A methionine in one of the target's helices offered its greasy side chain to the binder, with leucines and glutamates beside it and a set of strands nearby. The target was a protein of the GIY-YIG nuclease superfamily, and the binder was a 117-residue nanobody. All structures and effects on binding described here were computed, not measured.

Target sequence: MLKRKKRTDRTHAIYVLHVGEQFYIGVTAKTQSTIQKSVEVRFNKHVYRANSESKSWALCEAIRTYGAEAVVVTIAAIVRGKEAAHKLEREMLRELQPVLNTDMRGC

Starting nanobody: QVQLVESGGGLVQAGGSLRLSCAASGISDSPLFDAWYRQDPGKQRALVARIFSSGGTFYDDSVKGRFTISRDNAKNTVHLQMNSLKPEDTAVYYCNAYYLSLKGNYWGQGTQVTVSS

The predicted pose of the binder on its target:
Amino acid sequence: MLKRKKRTDRTHAIYVLHVGEQFYIGVTAKTQSTIQKSVEVRFNKHVYRANSESKSWALCEAIRTYGAEAVVVTIAAIVRGKEAAHKLEREMLRELQPVLNTDMRGC
Amino acid sequence: QVQLVESGGGLVQAGGSLRLSCAASGISDSPLFDAWYRQDPGKQRALVARIFSSGGTFYDDSVKGRFTISRDNAKNTVHLQMNSLKPEDTAVYYCNAYYLSLKGNYWGQGTQVTVSS
Repeated sequence: MLKRKKRTDRTHAIYVLHVGEQFYIGVTAKTQSTIQKSVEVRFNKHVYRANSESKSWALCEAIRTYGAEAVVVTIAAIVRGKEAAHKLEREMLRELQPVLNTDMRGC
Repeated sequence: QVQLVESGGGLVQAGGSLRLSCAASGISDSPLFDAWYRQDPGKQRALVARIFSSGGTFYDDSVKGRFTISRDNAKNTVHLQMNSLKPEDTAVYYCNAYYLSLKGNYWGQGTQVTVSS
């Protein structure tokens, strides 16, 4: 069976990284056996980029300043379908205006 | 200790209406947002509706025009008005609140909604 490249009905999580008194909003599809594990993979990538790259992106600087162990990771939404998930992510960014979301990839 | 308690679920005929309520206790802060989720047997909970502290709302496409989320700040209560109910709306519904001050979600115990044809 041919593998489809687009999986529009897959469950997604919108997650929040709390760093100090600030927060960052991210989104991921369920890529692991659980949504929680999928978010953990995304968080680990954020930490890796913060510690391995010299970029001055707000999230990366926050993670470097506070340390990964001080970040509180939560799931703020569970949404079925890629388009619905990204629509909600955009609305959350607009409504909540997190300072750590600087329109940068990775961090 | 934060508690969320749902009420208003039950059995209703297709085309009917129900109003779900979720009262929060044990916290004086307003949530950053409230939500209603549904859970079908064997599936993960999925977002149905959300209301932000600003009053902005978000709805899953399957319920737009039929469901309305609202909040009564004086009673620290969020509501889901469910109109034009269909058998496919049958599920356990959970209320959810997210508090920035507590850096996390809180959930109710769930209330069953059953829509008969």

Numbering ran sequentially along each chain, without an antibody scheme. In the starting model, the nanobody's CDR1 and CDR2 loops met that methionine, Met92, while CDR3 lay against the strands and framework residues Tyr37 and Leu47 hydrogen-bonded to the backbone of target Ile78.

The takeaway for L100K was that predicted binding improved. This CDR3 position rested against target Phe23 both before and after. Lysine's long carbon stem can stand in for leucine, but the unchanged contact did not explain the gain. This design became the current lead.

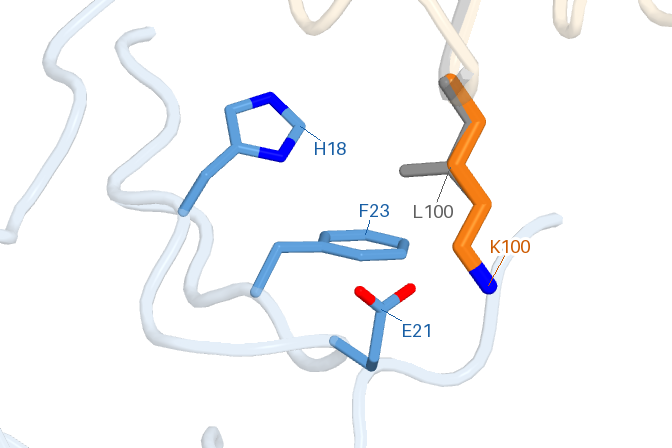
L100K, with the old side chain in gray, the new one in orange, and target His18, Glu21 and Phe23 in blue. Only one of the repeated predictions is pictured each time, with dashes for its possible hydrogen bonds; the description keeps to bonds found in a majority of the models.

As I read the prediction, F52I was a large loss for binding. Phe52 in CDR2 had covered target Glu91, Met92 and Glu95, and with isoleucine the binder could not be placed reliably. A flat ring probably suited this helix better than a branched chain. The replacement was dropped.

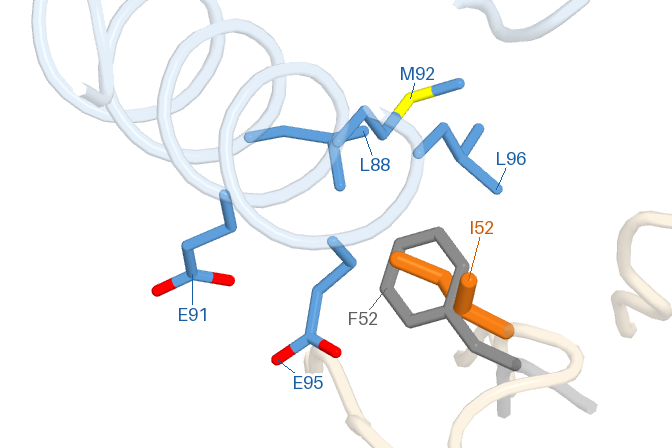
F52I beside target Leu88, Glu91, Met92, Glu95 and Leu96.

Modelled binding after F33Y+G56E+Y98M was far weaker, so the current lead stood. Binder Phe33 had touched target Ala76, Met92 and Leu96, Gly56 had grazed target Glu95, and Tyr98 had spanned target Val16, His18, Thr74 and Ala76. No trustworthy pose emerged, and this design alone could not apportion blame.

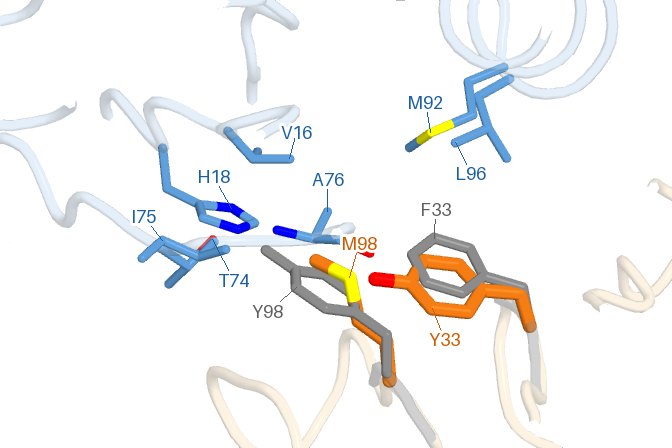
Y98M and F33Y laid onto the earlier design's pose, near target Val16, His18, Thr74, Ala76, Met92 and Leu96.

Once F33Y was introduced alone, the computed interaction weakened sharply. This CDR1 residue traded its packing against target Ala76, Met92 and Leu96 for a hydrogen bond to the Ala76 backbone. Despite new contacts elsewhere, binder Tyr37 and Leu47 lost their hydrogen bonds to target Ile78. Accommodating a hydroxyl in a nonpolar spot may have disturbed the wider fit, and phenylalanine stayed.

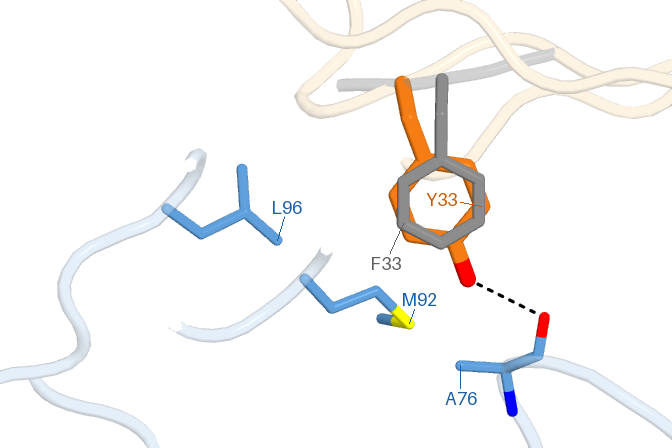
F33Y with target Ala76, Met92 and Leu96.

Within the binder, D34M increased predicted affinity. Neither side chain at this CDR1 position held a lasting contact with the target, so the effect was presumably indirect. Binder Gln44 now reached target Ile78 and Phe58 reached target Ala84, while Leu47 left target Leu88. The current lead became L100K+D34M.

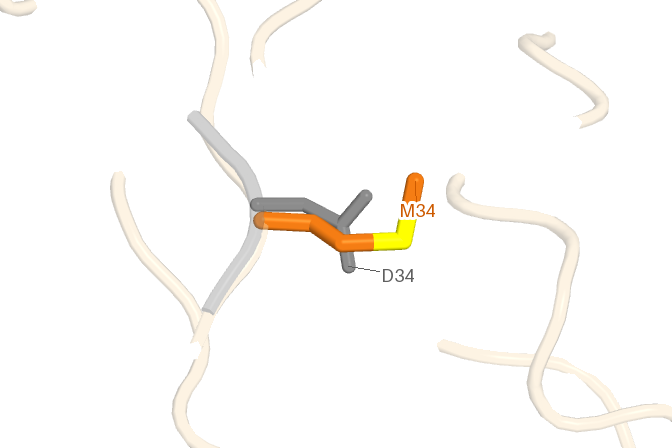
D34M, with no target residue near enough to draw.

For F33A, the message was that expected binding deteriorated badly. Alanine gave up the ring's contacts with target Met92 and Leu96, and packing on target Val16, Ile78 and Leu88 thinned elsewhere. A methyl group was probably too small for the space, and the design was set aside.

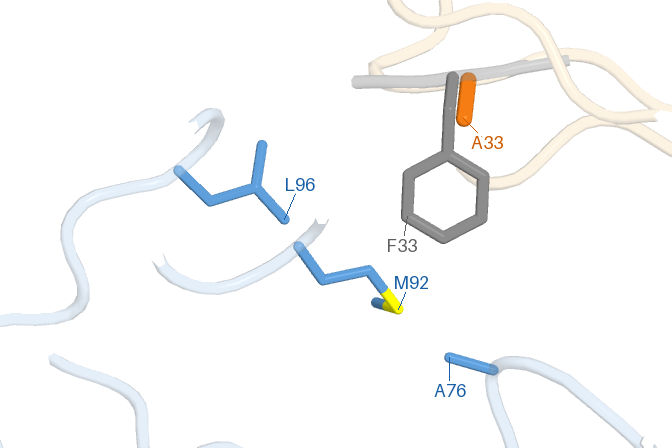
F33A facing target Ala76, Met92 and Leu96.

To my eye, L32M was close to a non-event for predicted binding. Methionine kept this CDR1 position's contact with target Leu96 and also reached target Phe23. Either hydrophobic chain seemed acceptable, but the extra contact brought no clear benefit, so leucine remained.

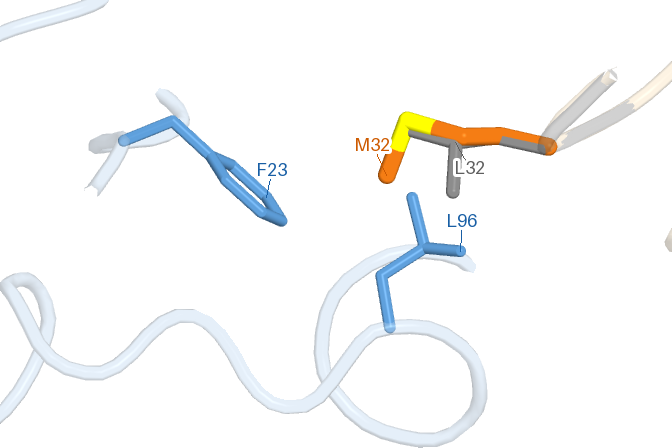
L32M alongside target Phe23 and Leu96.

Computed binding after N105E was weaker. Asn105 in CDR3 had hydrogen-bonded to the backbone of target Ile75, whereas glutamate only brushed Ile75 and Ala76. Some packing on target Ile78 and Leu88 also went. A negative charge may have been unwelcome beside this strand, and the replacement was not kept.

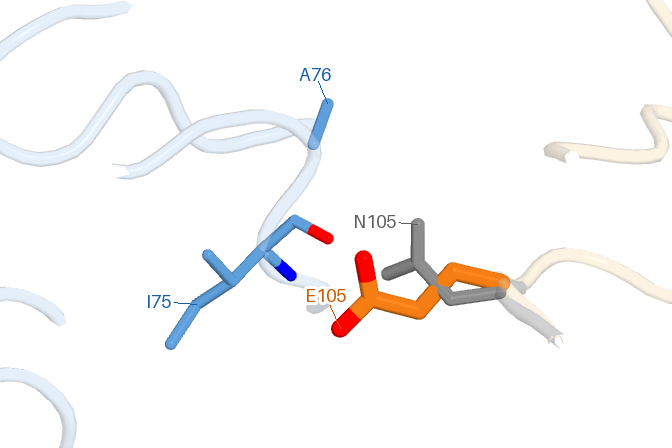
N105E next to target Ile75 and Ala76.

With Y98S in place, the modelled interaction weakened greatly. Tyr98 in CDR3 had lain across target Val16, His18, Thr74 and Ala76, hydrogen-bonding to His18 and Thr74. Serine kept no regular contact, apparently because its hydroxyl lacked a ring to carry it out to the strands. Tyrosine was retained.

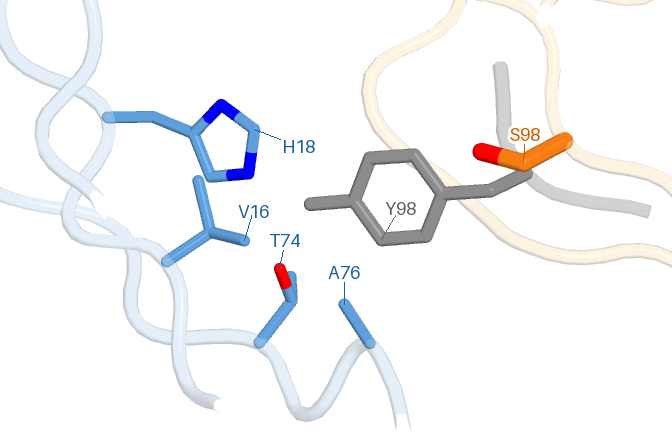
Y98S with target Val16, His18, Thr74 and Ala76.

Together, S30D+M34D+F58Y decreased the binder's expected affinity. Binder positions 30 and 34 remained without stable target contacts. At position 58 in CDR2, the ring went from touching target Ala84, Lys87 and Leu88 to touching Leu88 and Glu91, and binder Tyr37 let go of target Ile78. Because this discarded design also undid the helpful D34M, the new tyrosine could not be singled out.

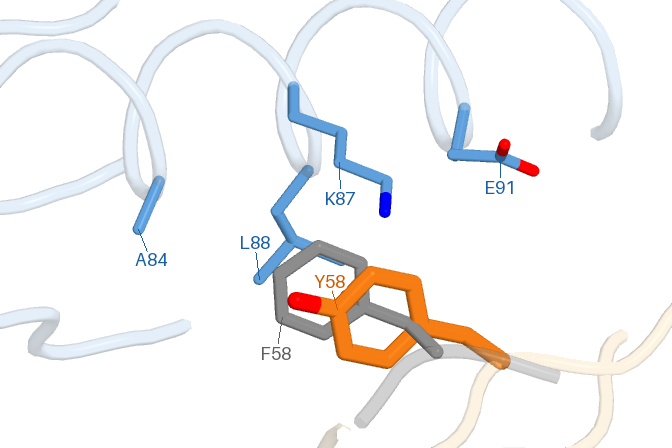
F58Y beside target Ala84, Lys87, Leu88 and Glu91.

The upshot of G104Q was that predicted binding deteriorated steeply. Gly104 in CDR3 had only skimmed target Thr74, and glutamine found no lasting partner. The pose shifted, separating binder Tyr98 from target Val16 and binder Gln44 from target Ile78. Glycine, which stayed, may have allowed a loop shape that glutamine could not adopt.

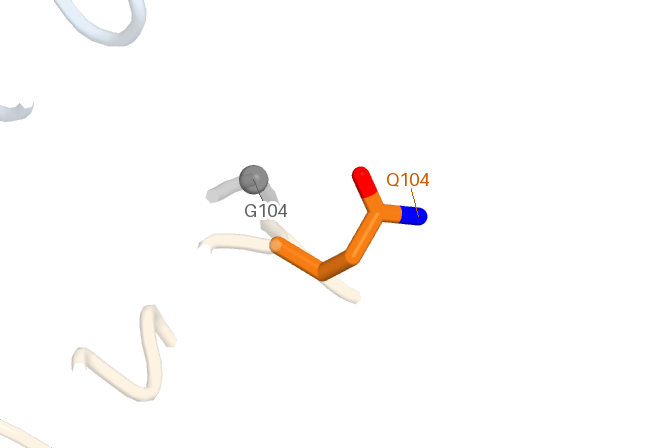
G104Q, with the old binder laid onto the new pose and no target residue near enough to draw.

I read S54N as a loss for modelled binding. Serine and asparagine at this CDR2 position both hydrogen-bonded to target Glu95, so the contacts left the decline unexplained. The current lead was unchanged.

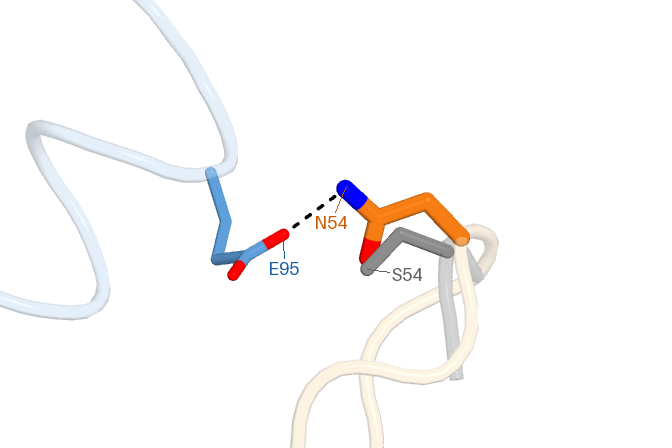
S54N with target Glu95.

Expected binding after Y98M alone was far weaker. Methionine still touched target Val16 and Ala76 but gave up the packing and hydrogen bonds at His18 and Thr74. This suggested that the patch needed both the breadth and the polar tip of tyrosine, which was kept.

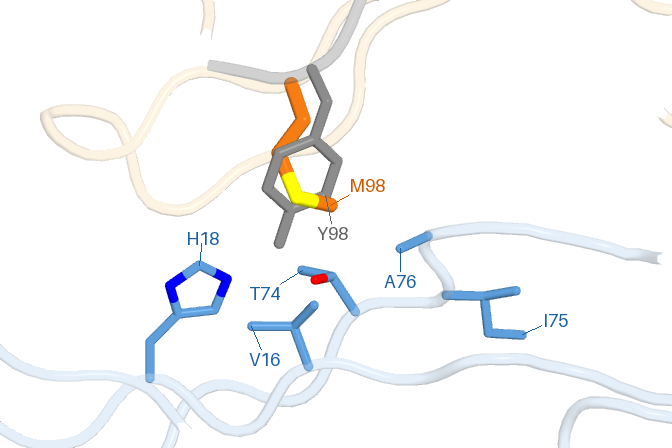
Y98M near target Val16, His18, Thr74, Ile75 and Ala76.

Once F52N+F58L+K103W was introduced, the predicted interaction weakened severely, and no dependable pose remained. The binder's two rings had covered the target helix at Ala84, Lys87, Leu88, Met92 and Glu95, while Lys103 in CDR3 had leaned on target His18 and Val72. Losing the rings, adding a bulky tryptophan, or both could have been responsible. None of these replacements was carried forward.

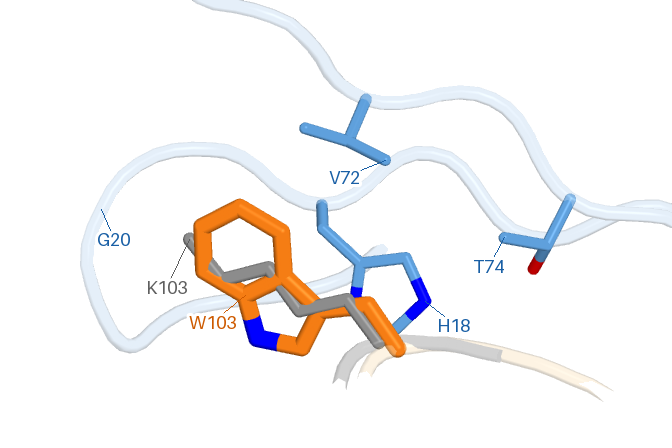
K103W beside target His18, Gly20, Val72 and Thr74.

The F52L+G56S+F58S change greatly decreased computed affinity. Binder Leu52 touched target Glu91 and Met92 instead of Met92 and Glu95, while Ser56 and Ser58 scarcely reached target Glu91 and Leu88, respectively. A new hydrogen bond from binder Ser53 to target Glu95 did not rescue the design, which was dropped. Reduced aromatic cover of the helix was a plausible cause, though no replacement was isolated.

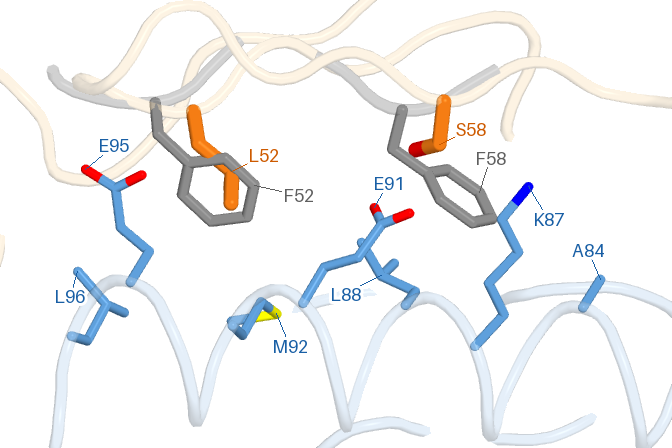
F52L and F58S along target Ala84, Lys87, Leu88, Glu91, Met92, Glu95 and Leu96.

The verdict on F33Y, now in a binder carrying Met34, was that predicted binding again deteriorated markedly. This time tyrosine kept the packing on target Met92 and Leu96 while bonding to the Ala76 backbone, but other contacts with target Ile78, Ala84 and Leu88 were lost. The hydroxyl again seemed to come at the neighbours' expense, and the current lead held.

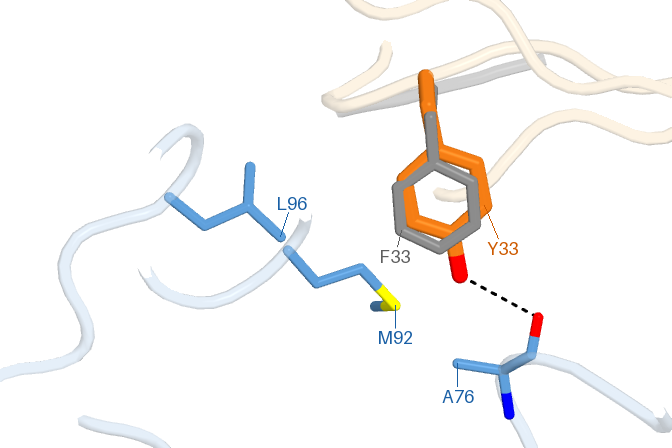
F33Y in the Met34 binder, with target Ala76, Met92 and Leu96.

The way I saw it, R50T+S54Q+N105S was a gain for modelled binding. Arg50 in CDR2 had bonded to the backbone of target Ala76 and rested on Leu88, and threonine did neither. Binder Gln54 and Ser105 merely grazed target Glu95 and Ile75, where their predecessors had made hydrogen bonds. Binder Phe52, however, spread onto target Glu91 and Leu96. Better seating of that ring may have outweighed the lost bonds, though no single replacement could be credited. All three entered the current lead.

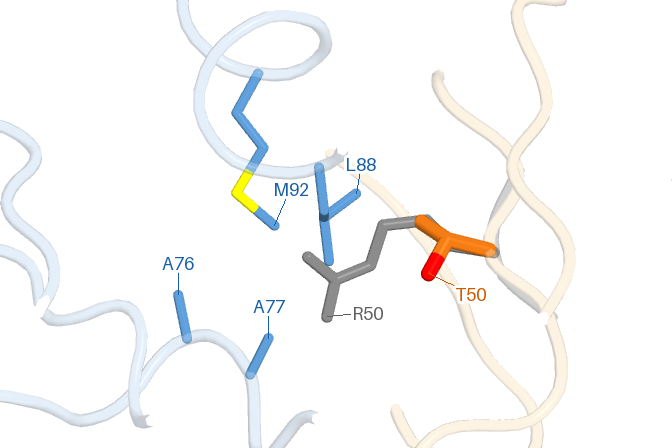
R50T near target Ala76, Ala77, Leu88 and Met92.

Predicted binding after F33L was weaker. Where phenylalanine had engaged target Ala76, Met92 and Leu96, leucine hardly reached Met92, and the binder took a different pose. Hydrophobicity without the ring's shape appeared insufficient, so phenylalanine stayed.

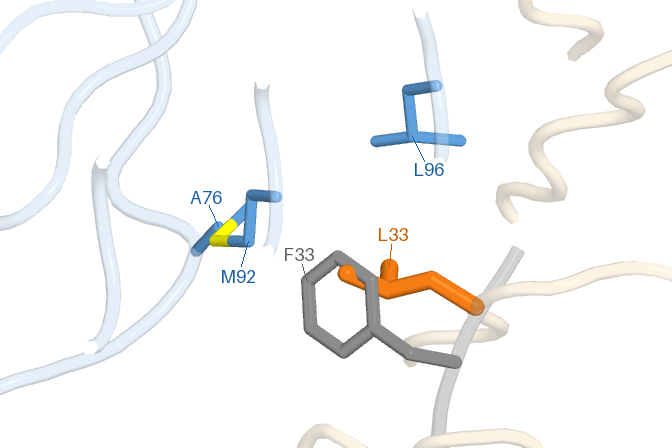
F33L with target Ala76, Met92 and Leu96.

The best design overall was therefore D34M+R50T+S54Q+L100K+N105S. Its interface was modelled with confidence, and it was predicted to bind far better than the starting nanobody.

Final sequence: QVQLVESGGGLVQAGGSLRLSCAASGISDSPLFMAWYRQDPGKQRALVATIFSQGGTFYDDSVKGRFTISRDNAKNTVHLQMNSLKPEDTAVYYCNAYYKSLKGSYWGQGTQVTVSS

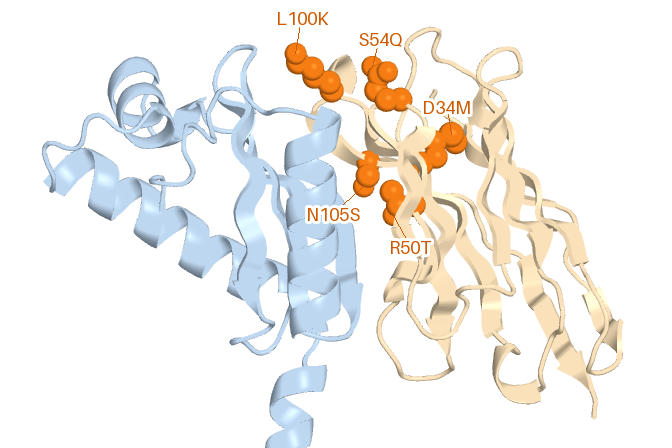
The whole final complex, with the target in pale blue, the binder in pale orange, and side chains that differ from the start as orange spheres.

The predictions favored a binder that brought aromatic rings to this target. Phe33 joined target Ala76 to Met92 and Leu96, Phe52 covered the helix around Met92, and Tyr98 combined packing on the strands with hydrogen bonds to target His18 and Thr74. Binder Phe58 lay on target Ala84, Lys87 and Leu88, although it was never replaced alone. In the framework, Tyr37 and Leu47 held the backbone of target Ile78, and Asp60 formed a salt bridge with target Arg80.

Around that core, the predictions preferred methionine at binder position 34, lysine at 100, glycine at 104, and Thr50, Gln54 and Ser105 as a set, with either leucine or methionine at 32. They argued against removing the rings at 33, 52 or 98, adding a hydroxyl at 33, or placing asparagine at 54, glutamine at 104 or glutamate at 105. On the whole, they favored well-seated rings over additional hydrogen bonds.